Editing a nanobody against a bacterial response regulator

The target is a bacterial response regulator, or possibly one domain of it. Proteins of this family typically relay signals in two-component systems.

Target sequence: MEKKILIVDDEPEQIDFATTVLEQNGYITISAKNGIEGIQKAKIEKPDLILLDILMPRRGGIAMYQDLRHDEETKDIPVVIVTGATRGGPFEEYMLSQGQDIPAPDGYVEKPMNPDTVLKLISDLLGSFSYLQNRITF

Starting nanobody: QVQLVESGGGLVQVGGSLRLSCVVSGSIFLFYIVGWYRQAPGKRREMVADIDFMGDAEYAGSVKGRFTISRDNAKKTSYLQMNNVKPEDTGVYYCRLESGYDYWGQGTQVTVSS

Folding the sequences together gives this model.
């Protein structure tokens, strides 16, 4: 059961790094260089998880996150936010939570990305869904 | 459903001032860049100004120093203050939310007369 990860980041080196880490660990990857391309690919490719850089120029990652959660086709896709070393602290968390109807992201990863941290988070998020499905069926 | 409605257009004399408003209805607004664009007859639509949710604005060179963009997040509204207008500012002005979707208003006409 191969899982498909969408990587959204405006920096080619970051896309290359994440692609290498994920594909070496059995994931299929798709990439997008901005939030507009990212939304299009999320709808077409239907990834199992999105790794989204919030620090893209002009806050493009935040706008994409809002687009994802307001579209019935994408609103349930797990999203892991990639952020700077400080993560913007309370300010970035405040900005991400200001949507009254927008749920919080499923996880956060700080740059520079630690491969073990990112792989564990993704594995837990994708495994947790499978575990819940088995429990619901009684 | 998201709708953008521009208002405040009209006839203005060269050197005069005009204030445009863009009201966004629906649940989204806060984290989008709000942009103002204009289209003169026979020309392609061009960016005039935009502003992010933190208030950081960018301007086209042709309007910098004359136009001011602002936003009121509580009212889901953006304003374009046009000062010292010139004949080349004539056109239909549109507001936009920068998004993976096409969120545009229908436009408001500004006509600068000498």
């Amino acid at each position: 059961m191969e899982k498909k990860i969408l990587i959204v980041d405006d920096e080619p080196e970051q896309i290359d790094f994440a692609t290498t880490v994920l594909e070496q660990n059995g994931y299929i990857t798709i990439s997008a260089k901005n939030g507009i391309e990212g939304i299009q690919k999320a709808k077409i490719e239907k990834p199992d998880l999105i790794l989204l850089d919030i620090l893209m120029p002009r806050r493009g990652g935040i706008a994409m996150y809002q687009d994802l959660r307001h579209d019935e086709e994408t609103k349930d896709i797990p999203v892991v936010i990639v952020t700077g070393a400080t993560r913007g602290g309370p300010f970035e968390e405040y900005m991400l939570s200001q949507g009254q109807d927008i749920p919080a992201p499923d996880g956060y990863v700080e740059k520079p990305m630690n491969p073990d941290t990112v792989l564990k988070l993704i594995s837990d998020l994708l495994g947790s869904f499978s575990y819940l499905q088995n429990r619901i069926t009684f | 459903q998201v709708q953008l409605v521009e208002s405040g257009g009209g006839l203005v004399q060269v050197g005069g001032s005009l204030r445009l408003s863009c009201v966004v209805s629906g649940s989204i607004f806060l984290f989008y860049i709000v942009g103002w664009y204009r289209q003169a007859p026979g020309k392609r639509r061009e960016m005039v100004a935009d502003i992010d949710f933190m208030g950081d604005a960018e301007y086209a060179g042709s309007v910098k120093g004359r136009f001011t963009i602002s936003r009121d997040n509580a009212k889901k509204t953006s304003y374009l203050q046009m000062n010292n207008v010139k004949p080349e500012d004539t056109g239909v002005y549109y507001c936009r939310l920068e998004s993976g979707y096409d969120y545009w208003g229908q436009g408001t006409q500004v006509t600068v007369s000498s």

The site on the target takes in a loop from Leu55 to Gly60 and nearby helical residues, including Ile39, Ile62, Ala63, Gln66, Asp67, Pro90, Glu93 and Tyr94. Numbering is sequential along each chain rather than following an antibody scheme, and every edit is to the nanobody. All structures and binding effects here are computed, not measured.

Would I33V make the starting nanobody hold the target more firmly? Yes, more firmly, by prediction. The starting design has no dependable pose, whereas the mutant's Val33, in CDR1, grazes target Arg58. So light a contact hardly explains the gain. This mutant becomes the current lead.

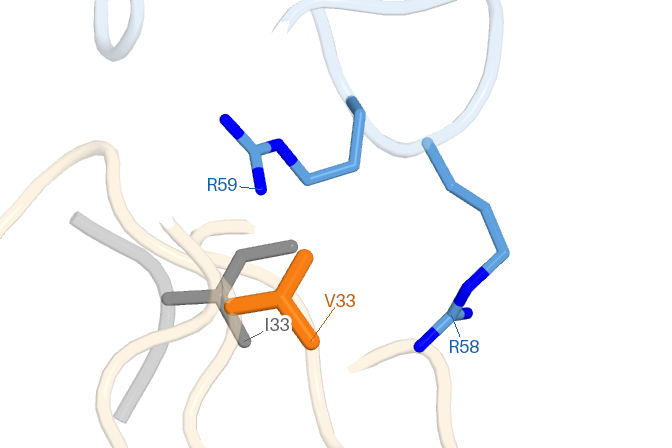
I33V beside target Arg58 and Arg59, with the old side chain gray, the new one orange and target residues blue. Throughout, dashed lines are the polar contacts of just the one model drawn; the text follows the consensus of the predictions, so the two can differ.

Is there any binding benefit from F31Y/V33Q? None, it is a large predicted liability. In the current lead, the nanobody's Phe31 rests against target Ile62, Met95 and Gln98, but the mutant cannot be placed reliably. Both edits add polarity to CDR1, which may be costly to bury.

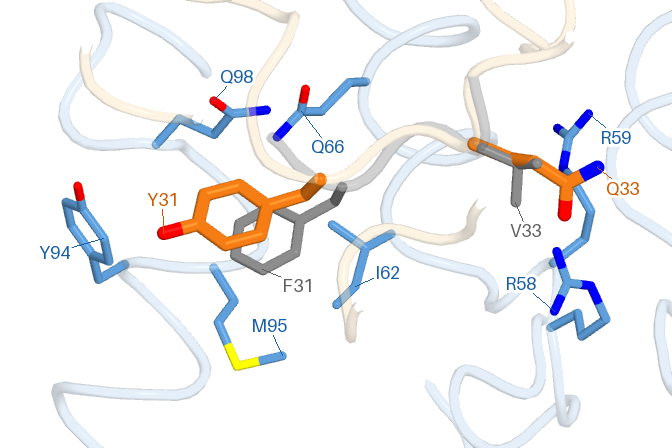
F31Y/V33Q laid onto the earlier design's pose, near target Arg58, Ile62, Met95 and Gln98.

Does the L30R/V33L mutant gain or lose affinity? It gains predicted affinity. In CDR1, Leu30 only brushed target Gln98, while Arg30 forms a salt bridge with target Glu93, and the longer Leu33 lies against target Arg58 and Arg59. The pose also shifts. The nanobody's Ile28, Phe53 and Glu98 pick up target Gln66, Pro90 and Arg59 respectively, while its Phe31 leaves Met95, Ser99 loses a hydrogen bond to Asp67, and Tyr101 leaves Ile39. Neither edit can take sole credit, and both carry forward.

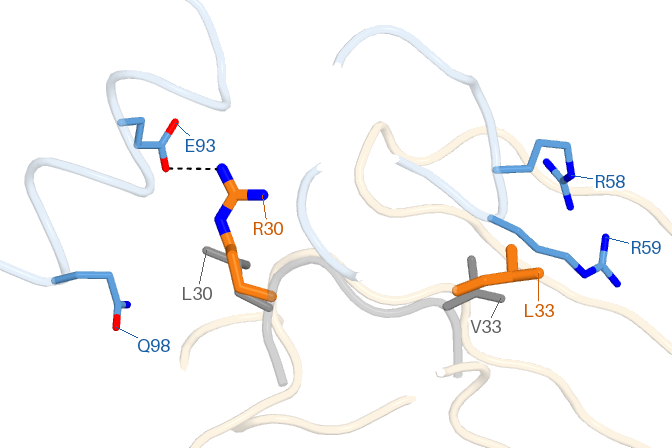
L30R/V33L with target Arg58, Arg59, Glu93 and Gln98.

Would F31E/S99D tighten the grip? No, the modelled grip is far weaker, with no trustworthy pose. The nanobody's Phe31 now lies among target Ile62, Pro90, Glu93 and Tyr94, and Ser99 in CDR3 skims target Ile36 and Asp67. Each edit would put a negative charge near an acidic target residue, and one also removes a well-packed ring.

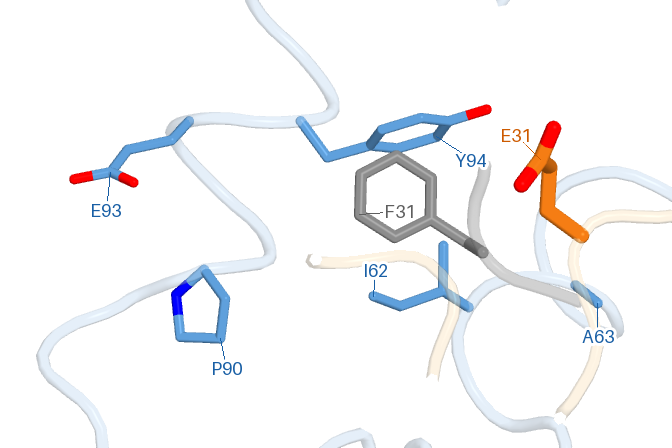
F31E with target Ile62, Pro90, Glu93 and Tyr94.

Does binding benefit from D52E? No, it is predicted to suffer badly. Asp52, in CDR2, both packs against target Arg58 and forms a salt bridge with it. Glu52 keeps only the packing. The nanobody's Leu33 also leaves target Arg59, though Tyr101 regains target Ile39. The charge is unchanged, so the extra carbon probably misplaces the carboxylate.

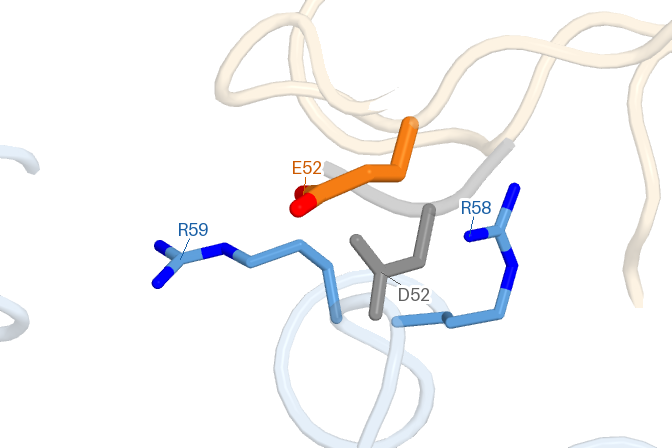
D52E beside target Arg58 and Arg59.

Is affinity gained or lost with F53T/G100A? It is lost, in the model. Phe53 in CDR2 leaned on target Pro90, and the small Thr53 finds no lasting partner. In CDR3, Ala100 keeps glycine's backbone hydrogen bond to target Asp67 and adds packing on Ile39. The nanobody's Ser99 gains a bond to Asp67, but its Tyr32, Leu33 and Asp56 lose links to target Ala63, Arg59 and Arg58. The missing ring is a plausible culprit.

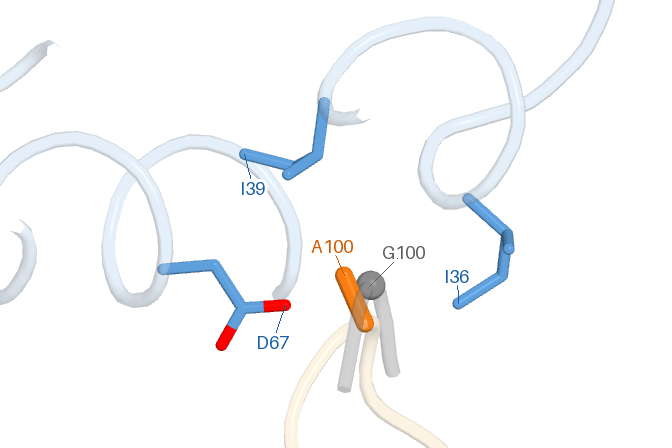
G100A with target Ile36, Ile39 and Asp67.

Would the nanobody hold on more firmly with L33V/S99Y? No, far less firmly, the prediction says, and no clear pose emerges. Shortening Leu33 may undo its packing on target Arg58 and Arg59, while a bulky tyrosine may not fit where Ser99 skimmed target Ile36 and Asp67.

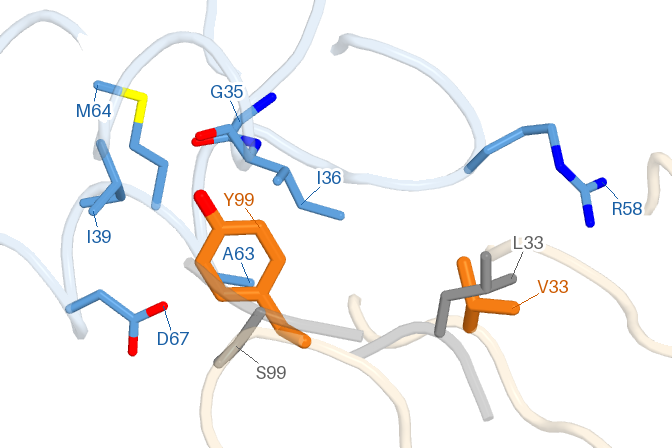
L33V/S99Y with target Ile36, Arg58 and Asp67.

Any benefit from Y32M? None, it is a predicted liability. Tyr32 in CDR1 packs along target Ala63, Gln66 and Asp67, hydrogen bonding to the Ala63 backbone and to Asp67. Met32, with no ring or hydroxyl, keeps only the packing on Ala63. The nanobody's Leu33 and Asp56 also lose their hold on the target's arginines, and new contacts from its Ser27 and Phe53 apparently cannot compensate.

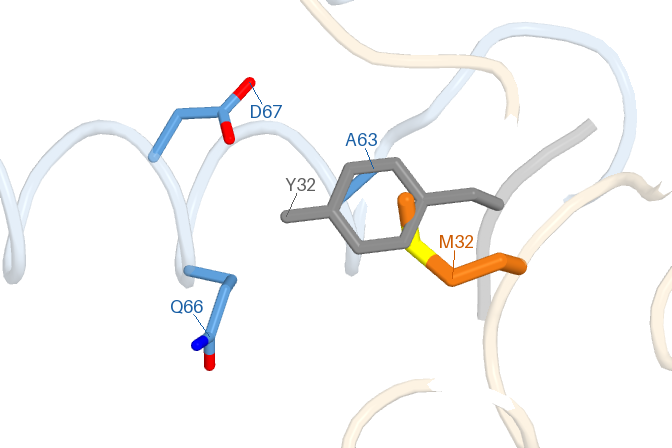
Y32M with target Ala63, Gln66 and Asp67.

Does F31P/Y32W raise or lower affinity? It lowers predicted affinity sharply, leaving no reliable pose. Proline removes the ring that sat between target Ile62 and Tyr94 and may distort CDR1. Tryptophan is aromatic, but it is bulkier than Tyr32 and lacks its hydroxyl.

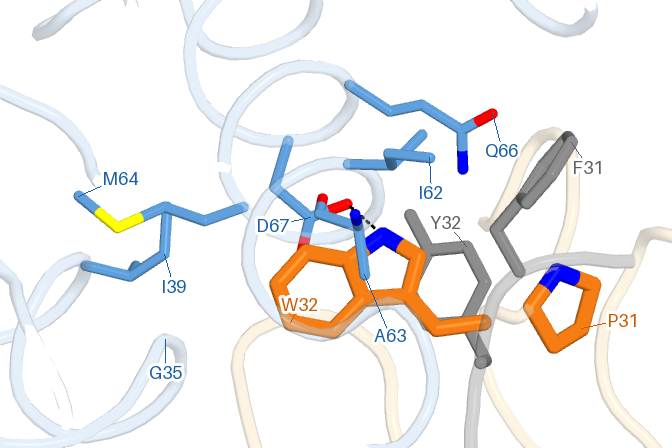
F31P/Y32W with target Ile62, Ala63, Gln66 and Asp67.

Would F53W give a firmer hold? Yes, a much firmer one is predicted. The nanobody's Phe53 packed only on target Pro90. Trp53 keeps that contact, reaches Leu55 and hydrogen bonds to the Met56 backbone, presumably through its ring NH. Nearby, the nanobody's Met54 settles on target Pro57. Its Asp52 and Asp56 give up salt bridges with target Arg58, and Asp52 bonds to that residue's backbone instead. A larger ring with a hydrogen bond donor seems to suit this loop, and the mutant becomes the current lead.

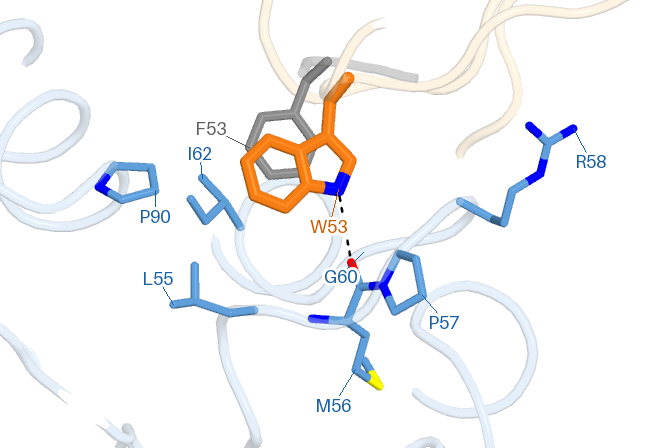
F53W with target Leu55, Met56, Pro57 and Pro90.

Is there a binding benefit from L33P/S99N? No, the predicted harm is large and the pose becomes uncertain. The nanobody's Leu33 rested on target Arg59, and proline could both lose that contact and strain the backbone. Asn99 also adds bulk where serine lightly touched target Ile36 and Asp67.

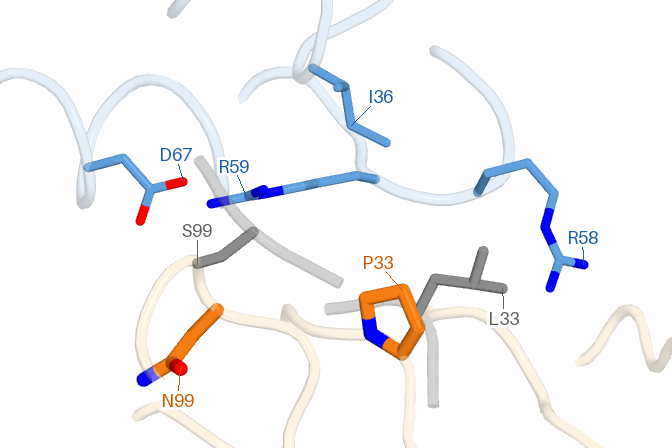
L33P/S99N with target Ile36, Arg58, Arg59 and Asp67.

Does the W53Y/Y101N mutant gain or lose affinity? Neither, as predicted affinity is about the same. The nanobody's Tyr53 retains the bond to the target's Met56 backbone but not the packing on Leu55 and Pro90. In CDR3, Tyr101 packed on target Asp67 and Asp71 and hydrogen bonded to the latter, whereas Asn101 just grazes target Lys43. The bond to Met56 may matter more than the lost contacts. The current lead stays.

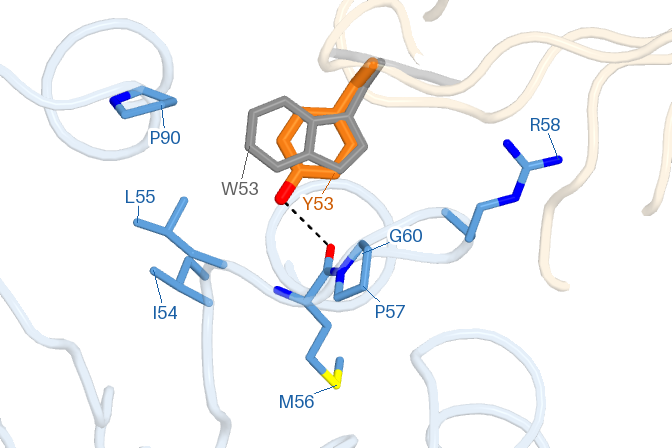
W53Y with target Leu55, Met56 and Pro90.

Would I28N/Y32M strengthen the hold? No, the computed hold is much weaker. In CDR1, Asn28 trades isoleucine's packing on target Gln66 for a hydrogen bond, and Met32 scarcely reaches target Ala63. The nanobody's Trp53 gains target Ile62 as its Tyr101 loses packing on Asp71. Given the result for Y32M alone, losing the tyrosine probably explains part of the drop.

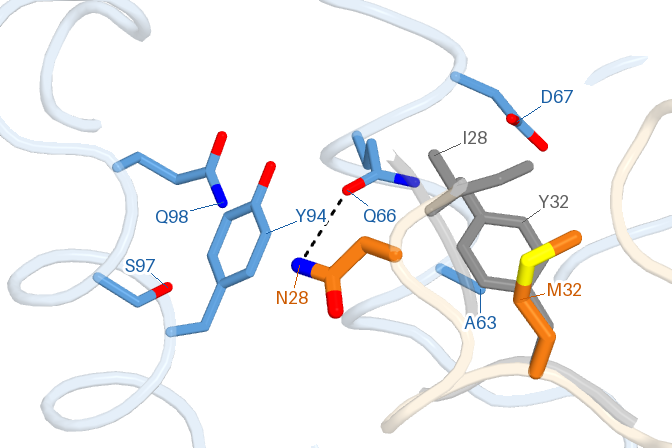
I28N/Y32M with target Ala63, Gln66 and Asp67.

Does G100A/Y101D bring any binding benefit? Yes, a predicted benefit. The nanobody's Ala100 preserves the backbone bond to target Asp67, and now packs on Ile39 and Asp67. Asp101 drops the tyrosine's contacts with target Asp67 and Asp71 and makes no stable new ones. Alanine's methyl group may fill a small gap, though the two edits cannot be separated. Both carry forward.

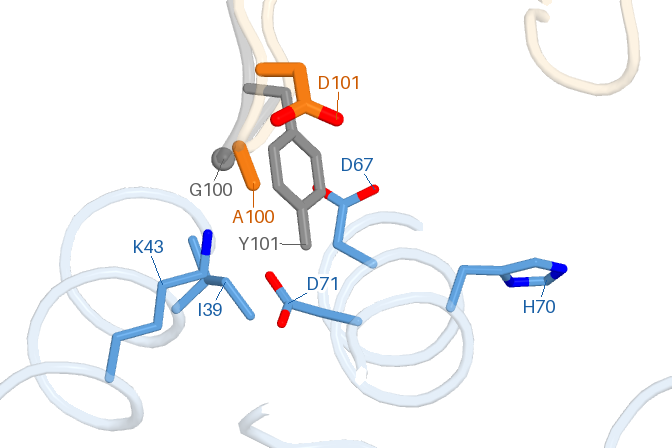
G100A/Y101D with target Ile39, Asp67 and Asp71.

Does affinity rise or fall with S27E/D52S? It falls steeply, by prediction. In CDR1, Ser27 brushed target Gln66, and Glu27 merely adds a light touch on His70. The nanobody's Ser52 still lies against target Arg58 but loses the bond to its backbone. Its Met54 also leaves target Pro57, although Trp53 gains Ile62. As with D52E, aspartate's particular reach may be what is missing.

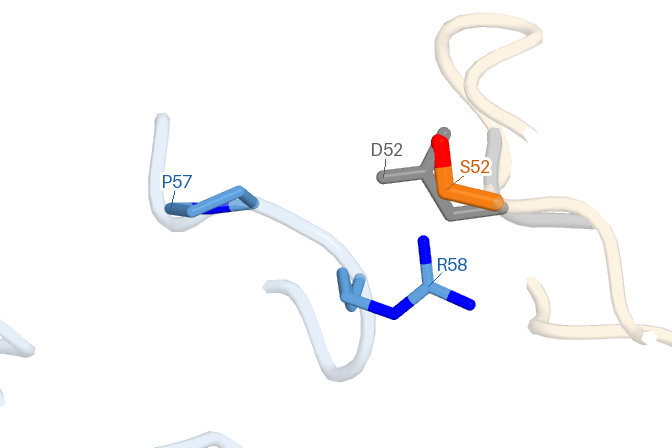
D52S beside target Pro57 and Arg58.

Would the nanobody grip more firmly with W53F/S99K? No, far less firmly in the model. Its Phe53 cannot bond to the target's Met56 backbone and only skims Met56, Pro57 and Arg58. Its Lys99 does form a salt bridge with target Asp67, but Ala100 loses both its bond and its packing there, and Met54 leaves target Pro57. The new charge pair apparently cannot repay those losses.

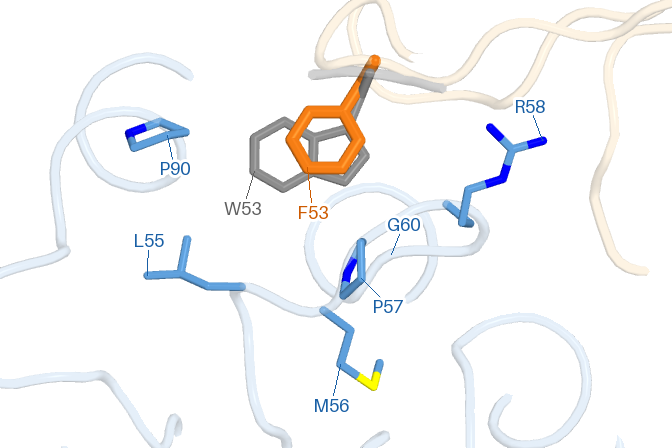
W53F with target Leu55, Met56, Pro57 and Pro90.

The best design overall is the G100A/Y101D mutant, which differs from the start by L30R/I33L/F53W/G100A/Y101D. It has a confidently modelled interface and is predicted to bind far better than the starting nanobody.

Final nanobody: QVQLVESGGGLVQVGGSLRLSCVVSGSIFRFYLVGWYRQAPGKRREMVADIDWMGDAEYAGSVKGRFTISRDNAKKTSYLQMNNVKPEDTGVYYCRLESADDYWGQGTQVTVSS

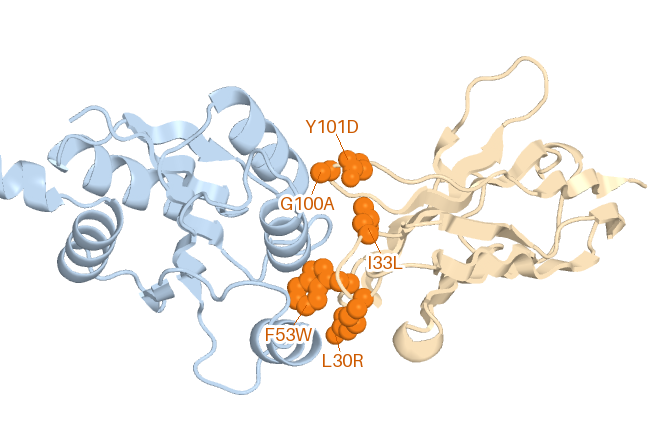
The final complex, with the target pale blue, the nanobody pale orange and side chains that differ from the start as orange spheres.

So what does this target want? In the nanobody's CDR1, the predictions favor Phe31 against target Ile62 and Tyr94, and Tyr32 bonding to target Ala63 and Asp67. Around them, Ile28 packs on target Gln66, Arg30 pairs with Glu93 and Leu33 rests on Arg59.

In CDR2, they favor aspartate at 52 and a ring at 53 that can donate a hydrogen bond to the target's Met56 backbone, with tryptophan the best supported. Acidic side chains complement the target's arginines: the nanobody's Asp50 and Glu58 pair with Arg58, and Glu98 in CDR3 pairs with Arg59. The rest of CDR3 seems to suit small residues, with Ser99 beside an Ala100 that touches target Ile39 and Asp67, while position 101 need not make contact.

The predictions argue against replacing the nanobody's Tyr32 or Asp52, even conservatively in the case of the aspartate. Mutants that replace Phe31, enlarge Ser99, put glutamine or proline at 33, or remove the ring at 53 also fare poorly, although each of those edits was tried only alongside another.